The target is a DUF985 domain-containing protein from Ignavibacteriota.

Target sequence: MKAEDWKKKLDLTPHPEGGYFKEVYRSNDFIKREGLPERYKSSRVFGTSIYFLLEGNQFSTFHKLESDETWHFYDGCSITIHMINQNGDYSFVRLGKSDDENEVLQFTIPRNTWFAAAPDNSESFSLVGCSVYPGFDFEDFKMGNQKELTEFFPQHQSLIKKFTKG

Starting antibody Fv, with VH and VL each numbered sequentially: VH: QVQLQQSGPELVRPGVSVKISCKGSGYSFKGSLMHWVKQSHAKSLEWIGVFLVVHDIINYNQKFKGRATMTVDKSSSTAYMELARLTSEDSAIYYCARAKMTAIHSDAMDYWGQGTSVTVSS VL: DIVLTQSPASLAVSLGQRATISCRASESVRWMDYELLNWFQQKPGQPPKLLISAASKLASGVPARFIGSGSGTDFSLNIHPVEEDDTAMYFCQQSKRTPYTFGGGTKLEIK

Co-folded model of the target and the binder:
Amino acid sequence: MKAEDWKKKLDLTPHPEGGYFKEVYRSNDFIKREGLPERYKSSRVFGTSIYFLLEGNQFSTFHKLESDETWHFYDGCSITIHMINQNGDYSFVRLGKSDDENEVLQFTIPRNTWFAAAPDNSESFSLVGCSVYPGFDFEDFKMGNQKELTEFFPQHQSLIKKFTKG
Amino acid sequence: QVQLQQSGPELVRPGVSVKISCKGSGYSFKGSLMHWVKQSHAKSLEWIGVFLVVHDIINYNQKFKGRATMTVDKSSSTAYMELARLTSEDSAIYYCARAKMTAIHSDAMDYWGQGTSVTVSS
Amino acid sequence: DIVLTQSPASLAVSLGQRATISCRASESVRWMDYELLNWFQQKPGQPPKLLISAASKLASGVPARFIGSGSGTDFSLNIHPVEEDDTAMYFCQQSKRTPYTFGGGTKLEIK
């Protein structure tokens, strides 16, 4: 299947960070603010899940969540997640079919990690699932600004320029 | 079989630049990282930087930032490291070393080039 | 920068005995569940050769008599039994934080 076939089949729409998504699960139960770690400002649902698709010429812009997020590989070419932790340490993970390229089928990005992602083949696409616990809320989301991130992590200027919109 | 073939020895004057090549074969160049490492006469090893080929991501050791320039030619599976404004302190053996892109971010430098001797003499 | 201190700087070991080389990091080299500490062997006139990755994972083609262990900040390489061919320099190296760094090296001689 091509990227356009998946967009139609899954009813995907543009995402602010880049690419296309559809939320397919949001729990009906919530945790009151008092039962959550102090970093959360209000209640949260137990969890959320989305489909997320990047075309080969697109990337997920550097962003950060106050919650853990698990990515599951579904289809297309392998996708690389680039990470900068709160201490400024760089790491990466390659999602894809595991046998031939030392790729993993899923990976959980820890909270307070700046991360970006792009398909490994510019002429292809990557389709993944993303789940957040507790569930996604824009209060927990911060989009990376190129100037601010470069000032904060000057050692990662090349990476930041590549995966921010300026 | 993985092989990394580096360009030959360089004898240069202070103040000029040198550009070292490293041709990889026997593996997926795009699915790899290429490191550059300096080994001085005192046998100490210094990491210069790494090039993540798939997305053209470059990390330099700050000590070499502004003097070292790493590039790749994906069509020929060749990496280059250019070091500018050479002094006698830059006389060393320079290695390229690849690592595979794996689930582990910093997979080890498992294959090394034969090394390129650079001598800076006045 | 993460400083790696190796000890001893040199050692001489009888054929068939055990050699132990330690590497102490100035801060933890642990990333998630991985210890990002590697060991290299370097013989005269040759490039470094990977022996151990991720503190304890034996590299392809390396004999099982090379054993890496440790966690956090304290690591060791054990060679048992030591063979004539093991005369070399040995380096630890961390990949947790850029700039990646090497230990100062340990010279092993067979007496």
């Amino acid at each position: 299947m091509k990227a356009e076939d998946w967009k139609k089949k899954l009813d995907l729409t543009p995402h602010p960070e880049g690419g296309y998504f559809k939320e397919v699960y949001r729990s009906n139960d919530f945790i009151k603010r008092e039962g959550l770690p102090e970093r959360y400002k209000s209640s949260r649902v137990f969890g959320t899940s989305i489909y997320f698709l990047l075309e080969g010429n697109q990337f997920s812009t550097f962003h950060k969540l106050e919650s853990d997020e698990t990515w599951h590989f579904y289809d297309g070419c392998s996708i690389t997640i680039h990470m900068i932790n709160q201490n400024g340490d760089y790491s990466f993970v390659r999602l894809g079919k595991s046998d031939d390229e030392n790729e993993v089928l899923q990976f959980t990005i820890p909270r307070n990690t700046w991360f970006a992602a792009a398909p490994d083949n510019s002429e292809s696409f990557s389709l993944v699932g993303c789940s957040v616990y507790p569930g996604f809320d824009f209060e927990d989301f911060k989009m990376g600004n190129q100037k601010e991130l470069t000032e904060f992590f000057p050692q990662h200027q090349s990476l930041i320029k590549k995966f921010t919109k300026g | 079989q993985v092989q990394l073939q580096q360009s030959g020895p360089e004898l240069v004057r202070p103040g000029v630049s040198v550009k070292i090549s490293c041709k990889g074969s026997g593996y997926s160049f795009k699915g790899s990282l290429m490191h550059w490492v300096k080994q001085s006469h005192a046998k100490s090893l210094e990491w210069i930087g790494v090039f993540l080929v798939v997305h053209d991501i470059i990390n330099y050791n700050q000590k070499f930032k502004g003097r070292a320039t790493m590039t790749v030619d994906k069509s020929s599976s060749t990496a280059y490291m250019e070091l500018a404004r050479l002094t006698s302190e830059d006389s060393a053996i320079y290695y390229c070393a690849r690592a595979k892109m794996t689930a582990i971010h910093s997979d080890a430098m498992d294959y090394w080039g034969q090394g390129t001797s650079v001598t800076v003499s006045s | 920068d993460i400083v790696l201190t190796q000890s001893p700087a040199s050692l001489a070991v009888s054929l068939g005995q055990r050699a132990t080389i330690s590497c102490r990091a100035s801060e933890s080299v642990r990333w998630m569940d991985y210890e990002l500490l590697n060991w290299f062997q370097q013989k005269p006139g040759q490039p470094p050769k990977l022996l151990i990755s991720a503190a304890s994972k034996l590299a392809s083609g390396v004999p099982a008599r090379f054993i890496g262990s440790g966690s956090g900040t304290d690591f060791s390489l054990n060679i048992h039994p030591v063979e004539e061919d093991d005369t070399a320099m040995y380096f630890c190296q961390q990949s947790k934080r850029t700039p990646y760094t090497f230990g100062g090296g340990t010279k092993l001689e067979i007496k």

All structures and binding effects described here are computed predictions, and none has been measured.

The first mutant has histidine in place of VH Val54 in CDR-H2 and isoleucine in place of VH His105 in CDR-H3. The valine packs against the target's Asp120, and His105 against the target's Ser91. The mutant is predicted to bind far more weakly, and the starting design remains the running best. The Fv has no reliable placement on the target, so there are no new contacts to read, and the loss cannot be assigned to either swap.

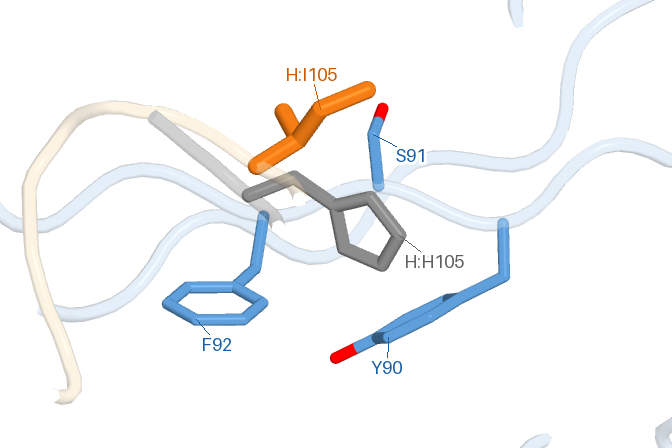
Isoleucine in place of VH His105 near target Tyr90, Ser91 and Phe92, with the old side chain gray, the new one orange and the target's residues blue. Dashes in these pictures mark polar contacts in a single prediction; some don't hold up in repeat predictions, and the text doesn't count them.

Next comes arginine in place of VH Asp56, a CDR-H2 residue that only grazes the target's Ser158 and Lys162. Computed binding goes down, and the swap is dropped. The arginine makes the same faint contacts, but its neighbor VH His55 loses hydrogen bonds to the target's His82 and the backbone of Pro119, gaining one to Asp120 instead. A long, positive side chain near the target's Lys162 may unsettle the loop enough to shift that histidine.

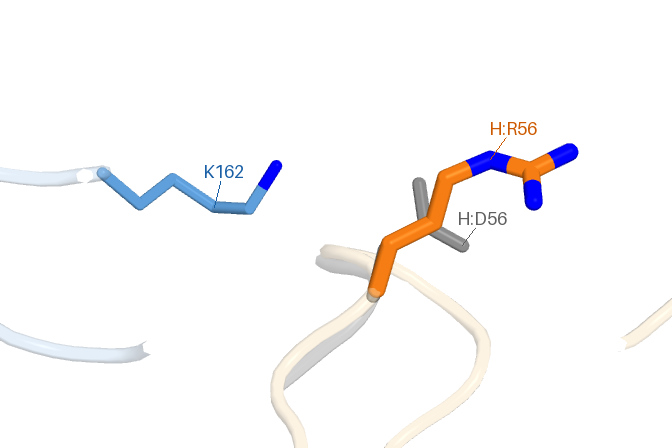
Arginine in place of VH Asp56, beside target Lys162.

One position along, a mutant puts arginine in place of VH Ile57, which rests on Leu159 and Lys162 in a target helix. Predicted binding is weaker, so the isoleucine stays. The Fv adopts a different pose, in which the arginine forms a salt bridge with the target's Asp99 and a hydrogen bond to the backbone of Lys97. The original site, which offers a leucine and a like-charged lysine, probably suits a compact hydrocarbon better, and the new polar contacts do not appear to compensate.

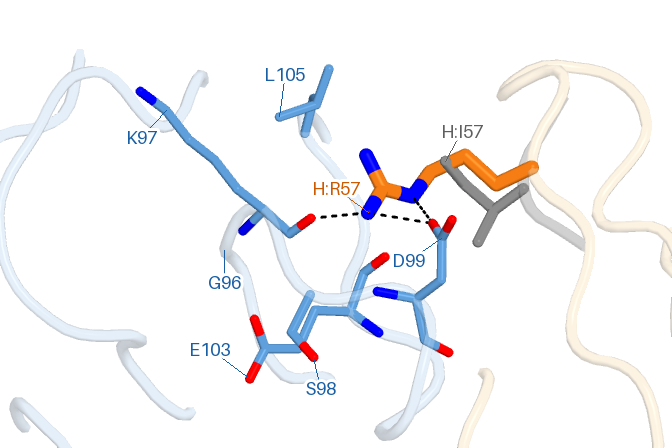
Arginine in place of VH Ile57, with the two designs superimposed and target Gly96, Lys97, Ser98, Asp99, Glu103 and Leu105 drawn.

Back in CDR-H3, tyrosine goes in place of VH His105, the residue lying against Ser91 on a target strand. This swap is computed to be unfavorable and is not kept. The tyrosine gives up the Ser91 contact and merely brushes the target's Phe92, while VL Lys96 stops packing against the target's Asp89. The larger ring may be too bulky to sit close to the strand.

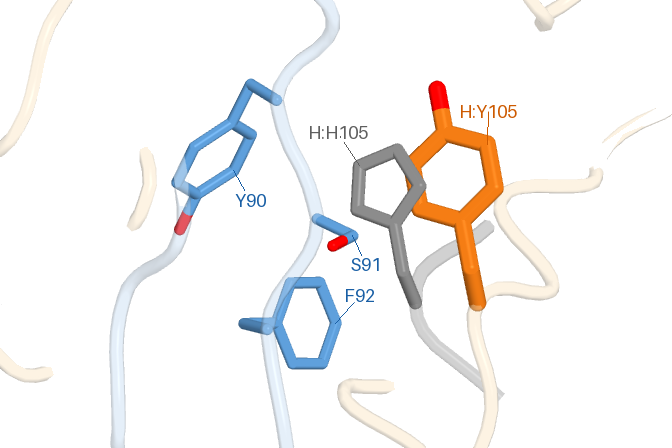
Tyrosine in place of VH His105, near target Tyr90, Ser91 and Phe92.

Another mutant combines glutamine in place of VH Ile57 with phenylalanine in place of VH Ile104. The first isoleucine packs against the target's Leu159 and Lys162, and the second, in CDR-H3, has only a glancing contact with the target's Phe92. The pair ranks far worse, and neither swap is retained. The prediction yields no dependable complex. Losing hydrophobic packing at VH position 57 would fit the arginine result, but the phenylalanine could also contribute.

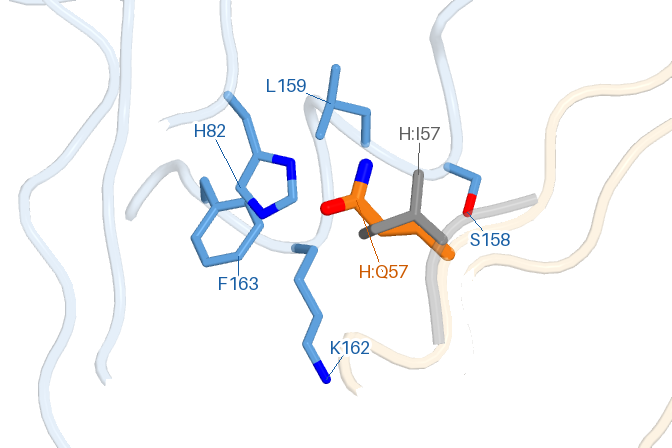
Glutamine in place of VH Ile57, laid onto the earlier design's pose among target His82, Ser158, Leu159, Lys162 and Phe163.

Asparagine in place of VH Asp56 removes the charge from a residue at the fringe of the target's Ser158 and Lys162. Predicted binding is essentially unchanged, and the running best keeps its aspartate. The asparagine skims only Ser158. Elsewhere, VL Met32 picks up packing on the target's Pro110, and VL Lys96 loses its packing on the target's Asp89. The negative charge seems dispensable, which suggests that arginine's cost here comes from its size or positive charge.

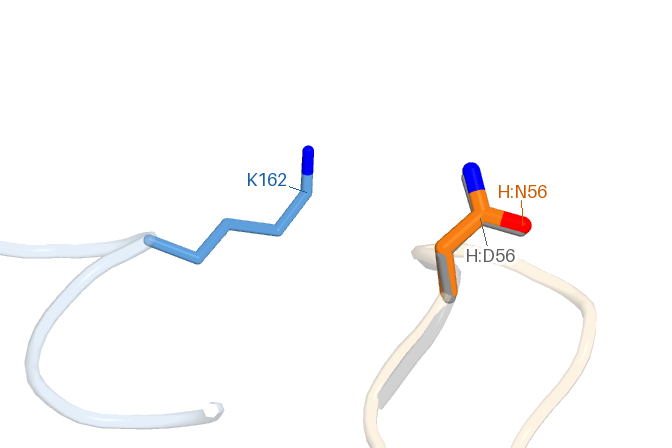
Asparagine in place of VH Asp56, beside target Lys162.

The next mutant carries arginine in place of VH Gly31 in CDR-H1 and valine in place of VH Thr102 in CDR-H3. The glycine just reaches the target's Arg94, and the threonine lightly touches the target's Phe92, Arg94 and Asn102. It ranks about level with the running best and is set aside. The new arginine packs against Arg94, bringing two positive charges together, while the valine stays in faint contact with Phe92 and Asn102. Added packing and repulsion may cancel, though the two swaps could also offset each other.

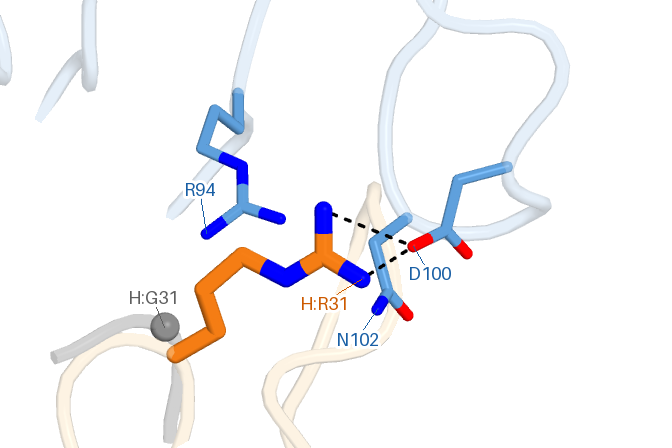
Arginine in place of VH Gly31, near target Arg94, Asp100 and Asn102.

Tyrosine in place of VH Ile58 is then paired with leucine in place of VH Ala103. The backbone of Ile58, in CDR-H2, hydrogen-bonds to the target's Ser158. Ala103, in CDR-H3, packs against the target's Val104 and shares a backbone-to-backbone hydrogen bond with Asn102 in the same target loop. The mutant is predicted to bind more weakly and is discarded. The tyrosine keeps the bond to Ser158 and adds packing there, and VH Asn59 gains a hydrogen bond to the backbone of the target's Gln155. The leucine still meets Val104 but loses the bond to Asn102, making it the likelier culprit, although the pair cannot prove this.

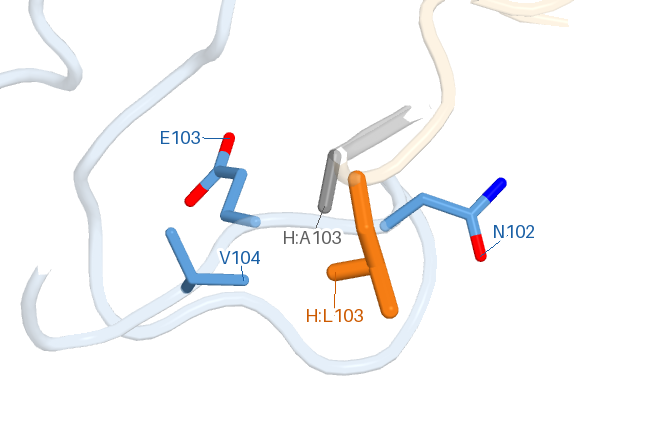
Leucine in place of VH Ala103, near target Asn102, Glu103 and Val104.

A single swap follows, threonine in place of VH Ala103, again at the residue that bonds to the target's Asn102 backbone and touches Val104. Computed binding goes down, so the alanine remains. The threonine packs more widely, against the target's Asn102, Glu103 and Val104, yet the backbone hydrogen bond disappears, just as it does with leucine. Both larger side chains plausibly hold the two backbones apart, and extra packing does not seem to repay that loss.

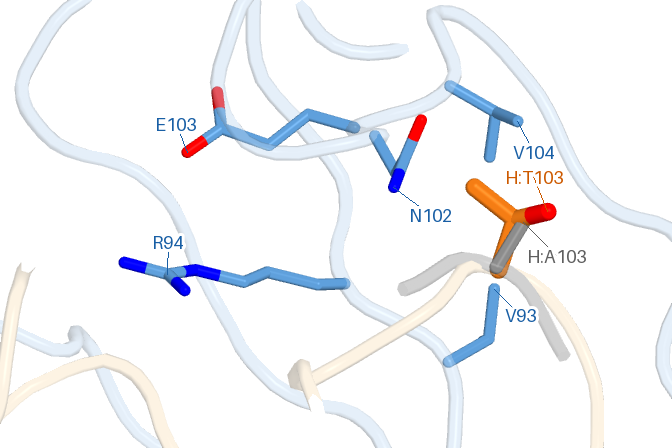
Threonine in place of VH Ala103, among target Val93, Arg94, Asn102, Glu103 and Val104.

Near the base of CDR-H3, proline goes in place of VH Lys100, which has no consistent contact with the target. Predicted binding is stronger, and this mutant becomes the running best. The proline makes no lasting contact either, so its own contacts do not explain the gain. Proline restricts the backbone and may hold the loop in a useful shape, although removing the lysine's charge could matter too.

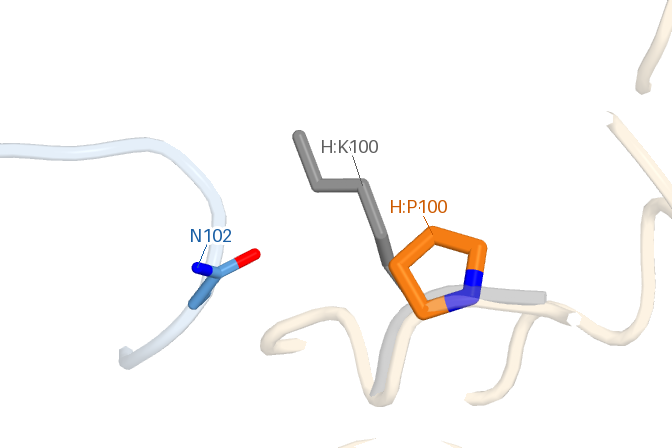
Proline in place of VH Lys100, shown with target Asn102.

On this background, a mutant has histidine in place of VH Ile57, the isoleucine seated on the target's Leu159 and Lys162. It is predicted to bind much more weakly, and the running best stands. No trustworthy pose emerges. With arginine, glutamine and histidine all appearing in mutants that rank worse, the simplest inference is that this spot needs a nonpolar, aliphatic side chain.

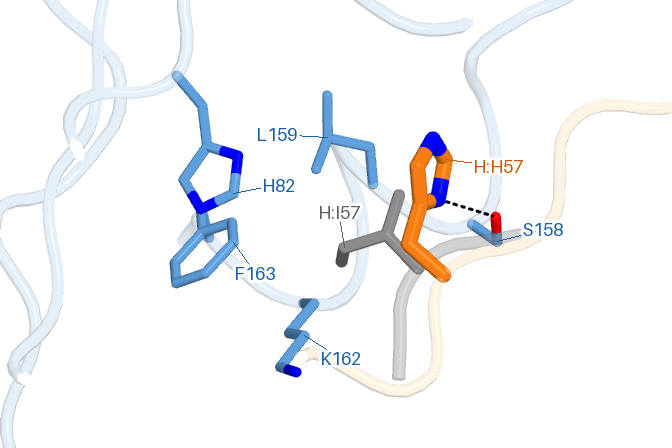
Histidine in place of VH Ile57, with target His82, Ser158, Leu159, Lys162 and Phe163.

Aspartate in place of VH Leu52 comes together with methionine in place of VH His105. In the running best, the CDR-H2 leucine packs against the target's Tyr90, while the histidine lies on the target's Ser91 and Phe92 and makes a backbone-to-backbone hydrogen bond with Phe92. The combination is computed to be strongly unfavorable and is rejected. The methionine preserves those contacts, but the aspartate has no stable partner. VH Leu33 loses its packing on the target's Phe92, VH Val54 leaves the target's Asp120, and VH His55 trades its hydrogen bond to the target's His82 for one to Thr80, packing against both. A charge introduced beside an aromatic surface is the more probable cause, though the aspartate is not tested alone.

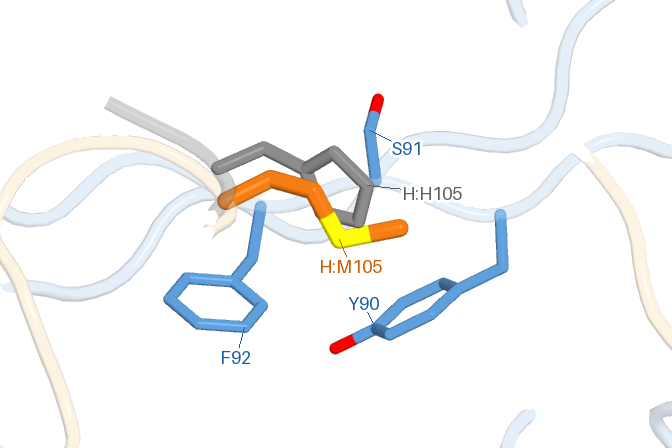
Methionine in place of VH His105, near target Tyr90, Ser91 and Phe92.

In CDR-H1, leucine goes in place of VH Gly31, which hardly reaches the target's Arg94. Computed binding goes up, and the leucine joins VH Pro100 in the running best. It packs against the target's Arg94 and Asp120. CDR-H2 also resettles: VH Leu52 moves from the target's Tyr90 to Phe92, and VH Ile57 exchanges the target's Lys162 for His82 and Phe163. Leucine probably fills space that glycine leaves empty, lying along the hydrocarbon part of Arg94 without the like charge that arginine brings to this position.

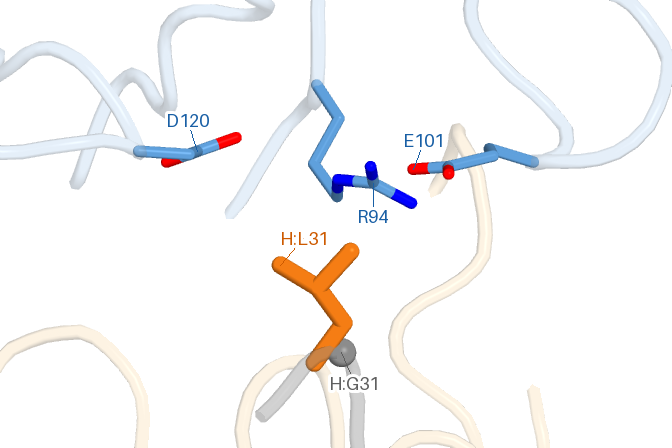
Leucine in place of VH Gly31, near target Arg94, Glu101 and Asp120.

A further mutant has tyrosine in place of VH Ile104 and serine in place of VH His105. By now the isoleucine packs against the target's Val93 and Phe107, and the histidine against the target's Tyr90, Ser91 and Phe92, still with its backbone bond to Phe92. The mutant is predicted to bind more tightly, and both swaps are carried forward. The tyrosine keeps Val93 and Phe107 and extends to the target's Val104. The serine gives up Tyr90 but keeps the other contacts and adds a side-chain hydrogen bond to the Phe92 backbone. VH Leu31 loses its contact with the target's Asp120. Broader hydrophobic coverage and a small hydroxyl close to the strand could each help, and neither can be credited alone.

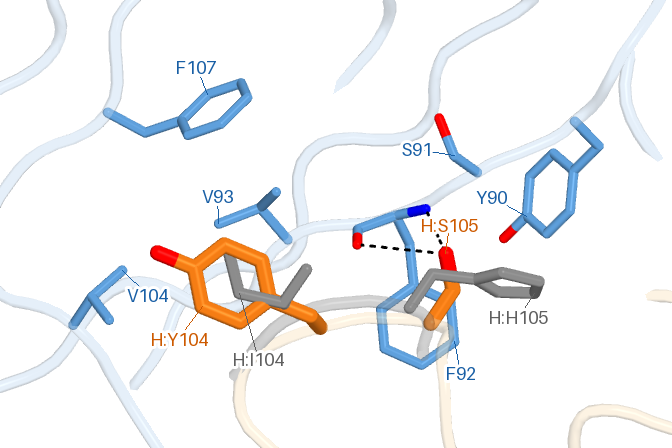
Tyrosine in place of VH Ile104 and serine in place of VH His105, with target Tyr90, Ser91, Phe92, Val93, Val104 and Phe107.

That mutant is the best design overall. It differs from the start by VH Leu31, Pro100, Tyr104 and Ser105, its modelled interface is confident, and its predicted binding is far stronger.

Final sequence: VH: QVQLQQSGPELVRPGVSVKISCKGSGYSFKLSLMHWVKQSHAKSLEWIGVFLVVHDIINYNQKFKGRATMTVDKSSSTAYMELARLTSEDSAIYYCARAPMTAYSSDAMDYWGQGTSVTVSS VL: DIVLTQSPASLAVSLGQRATISCRASESVRWMDYELLNWFQQKPGQPPKLLISAASKLASGVPARFIGSGSGTDFSLNIHPVEEDDTAMYFCQQSKRTPYTFGGGTKLEIK

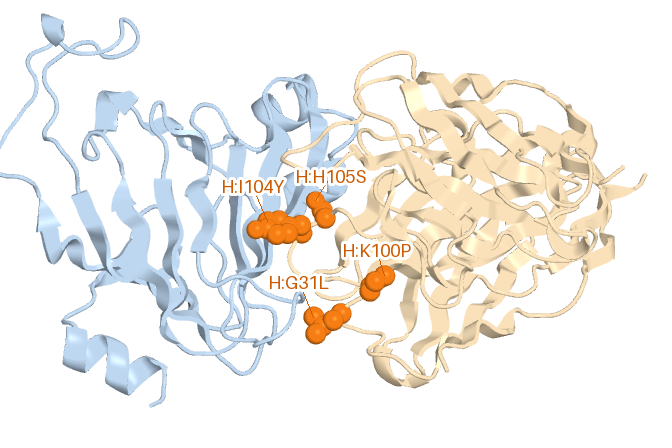
The final complex, with the target pale blue, the binder pale orange and the side chains that differ from the start as orange spheres.

The predictions favor a binder that lays CDR-H3 along the target's strand from Asp89 to Arg94, combining backbone hydrogen bonds with nonpolar packing. The target's Phe92 is central, met by VH Leu33, Leu52, Met101 and Ser105, and its Arg94 favors an uncharged partner such as VH Leu31. VH position 103 does best as a small alanine, whose backbone bonds to the target's Arg94, Glu101 and Asn102 in the final model. Tyrosine at VH 104 and serine at VH 105 are favored as a pair, and proline at VH 100 seems to help indirectly.

In CDR-H2, the predictions favor isoleucine at VH 57 against the target's His82, Leu159 and Phe163, with VH His55 hydrogen-bonded to the target's His82 and Pro119 backbone. The unchanged VL contributes Trp31 at the target's Ser91, Met32 at Phe107, and salt bridges from Lys96 and Arg97 to Asp89, though no swap tests their importance. The computed results argue against polar or charged residues at VH 57, arginine at VH 56, larger side chains at VH 103, tyrosine at VH 105 and, less certainly, aspartate at VH 52.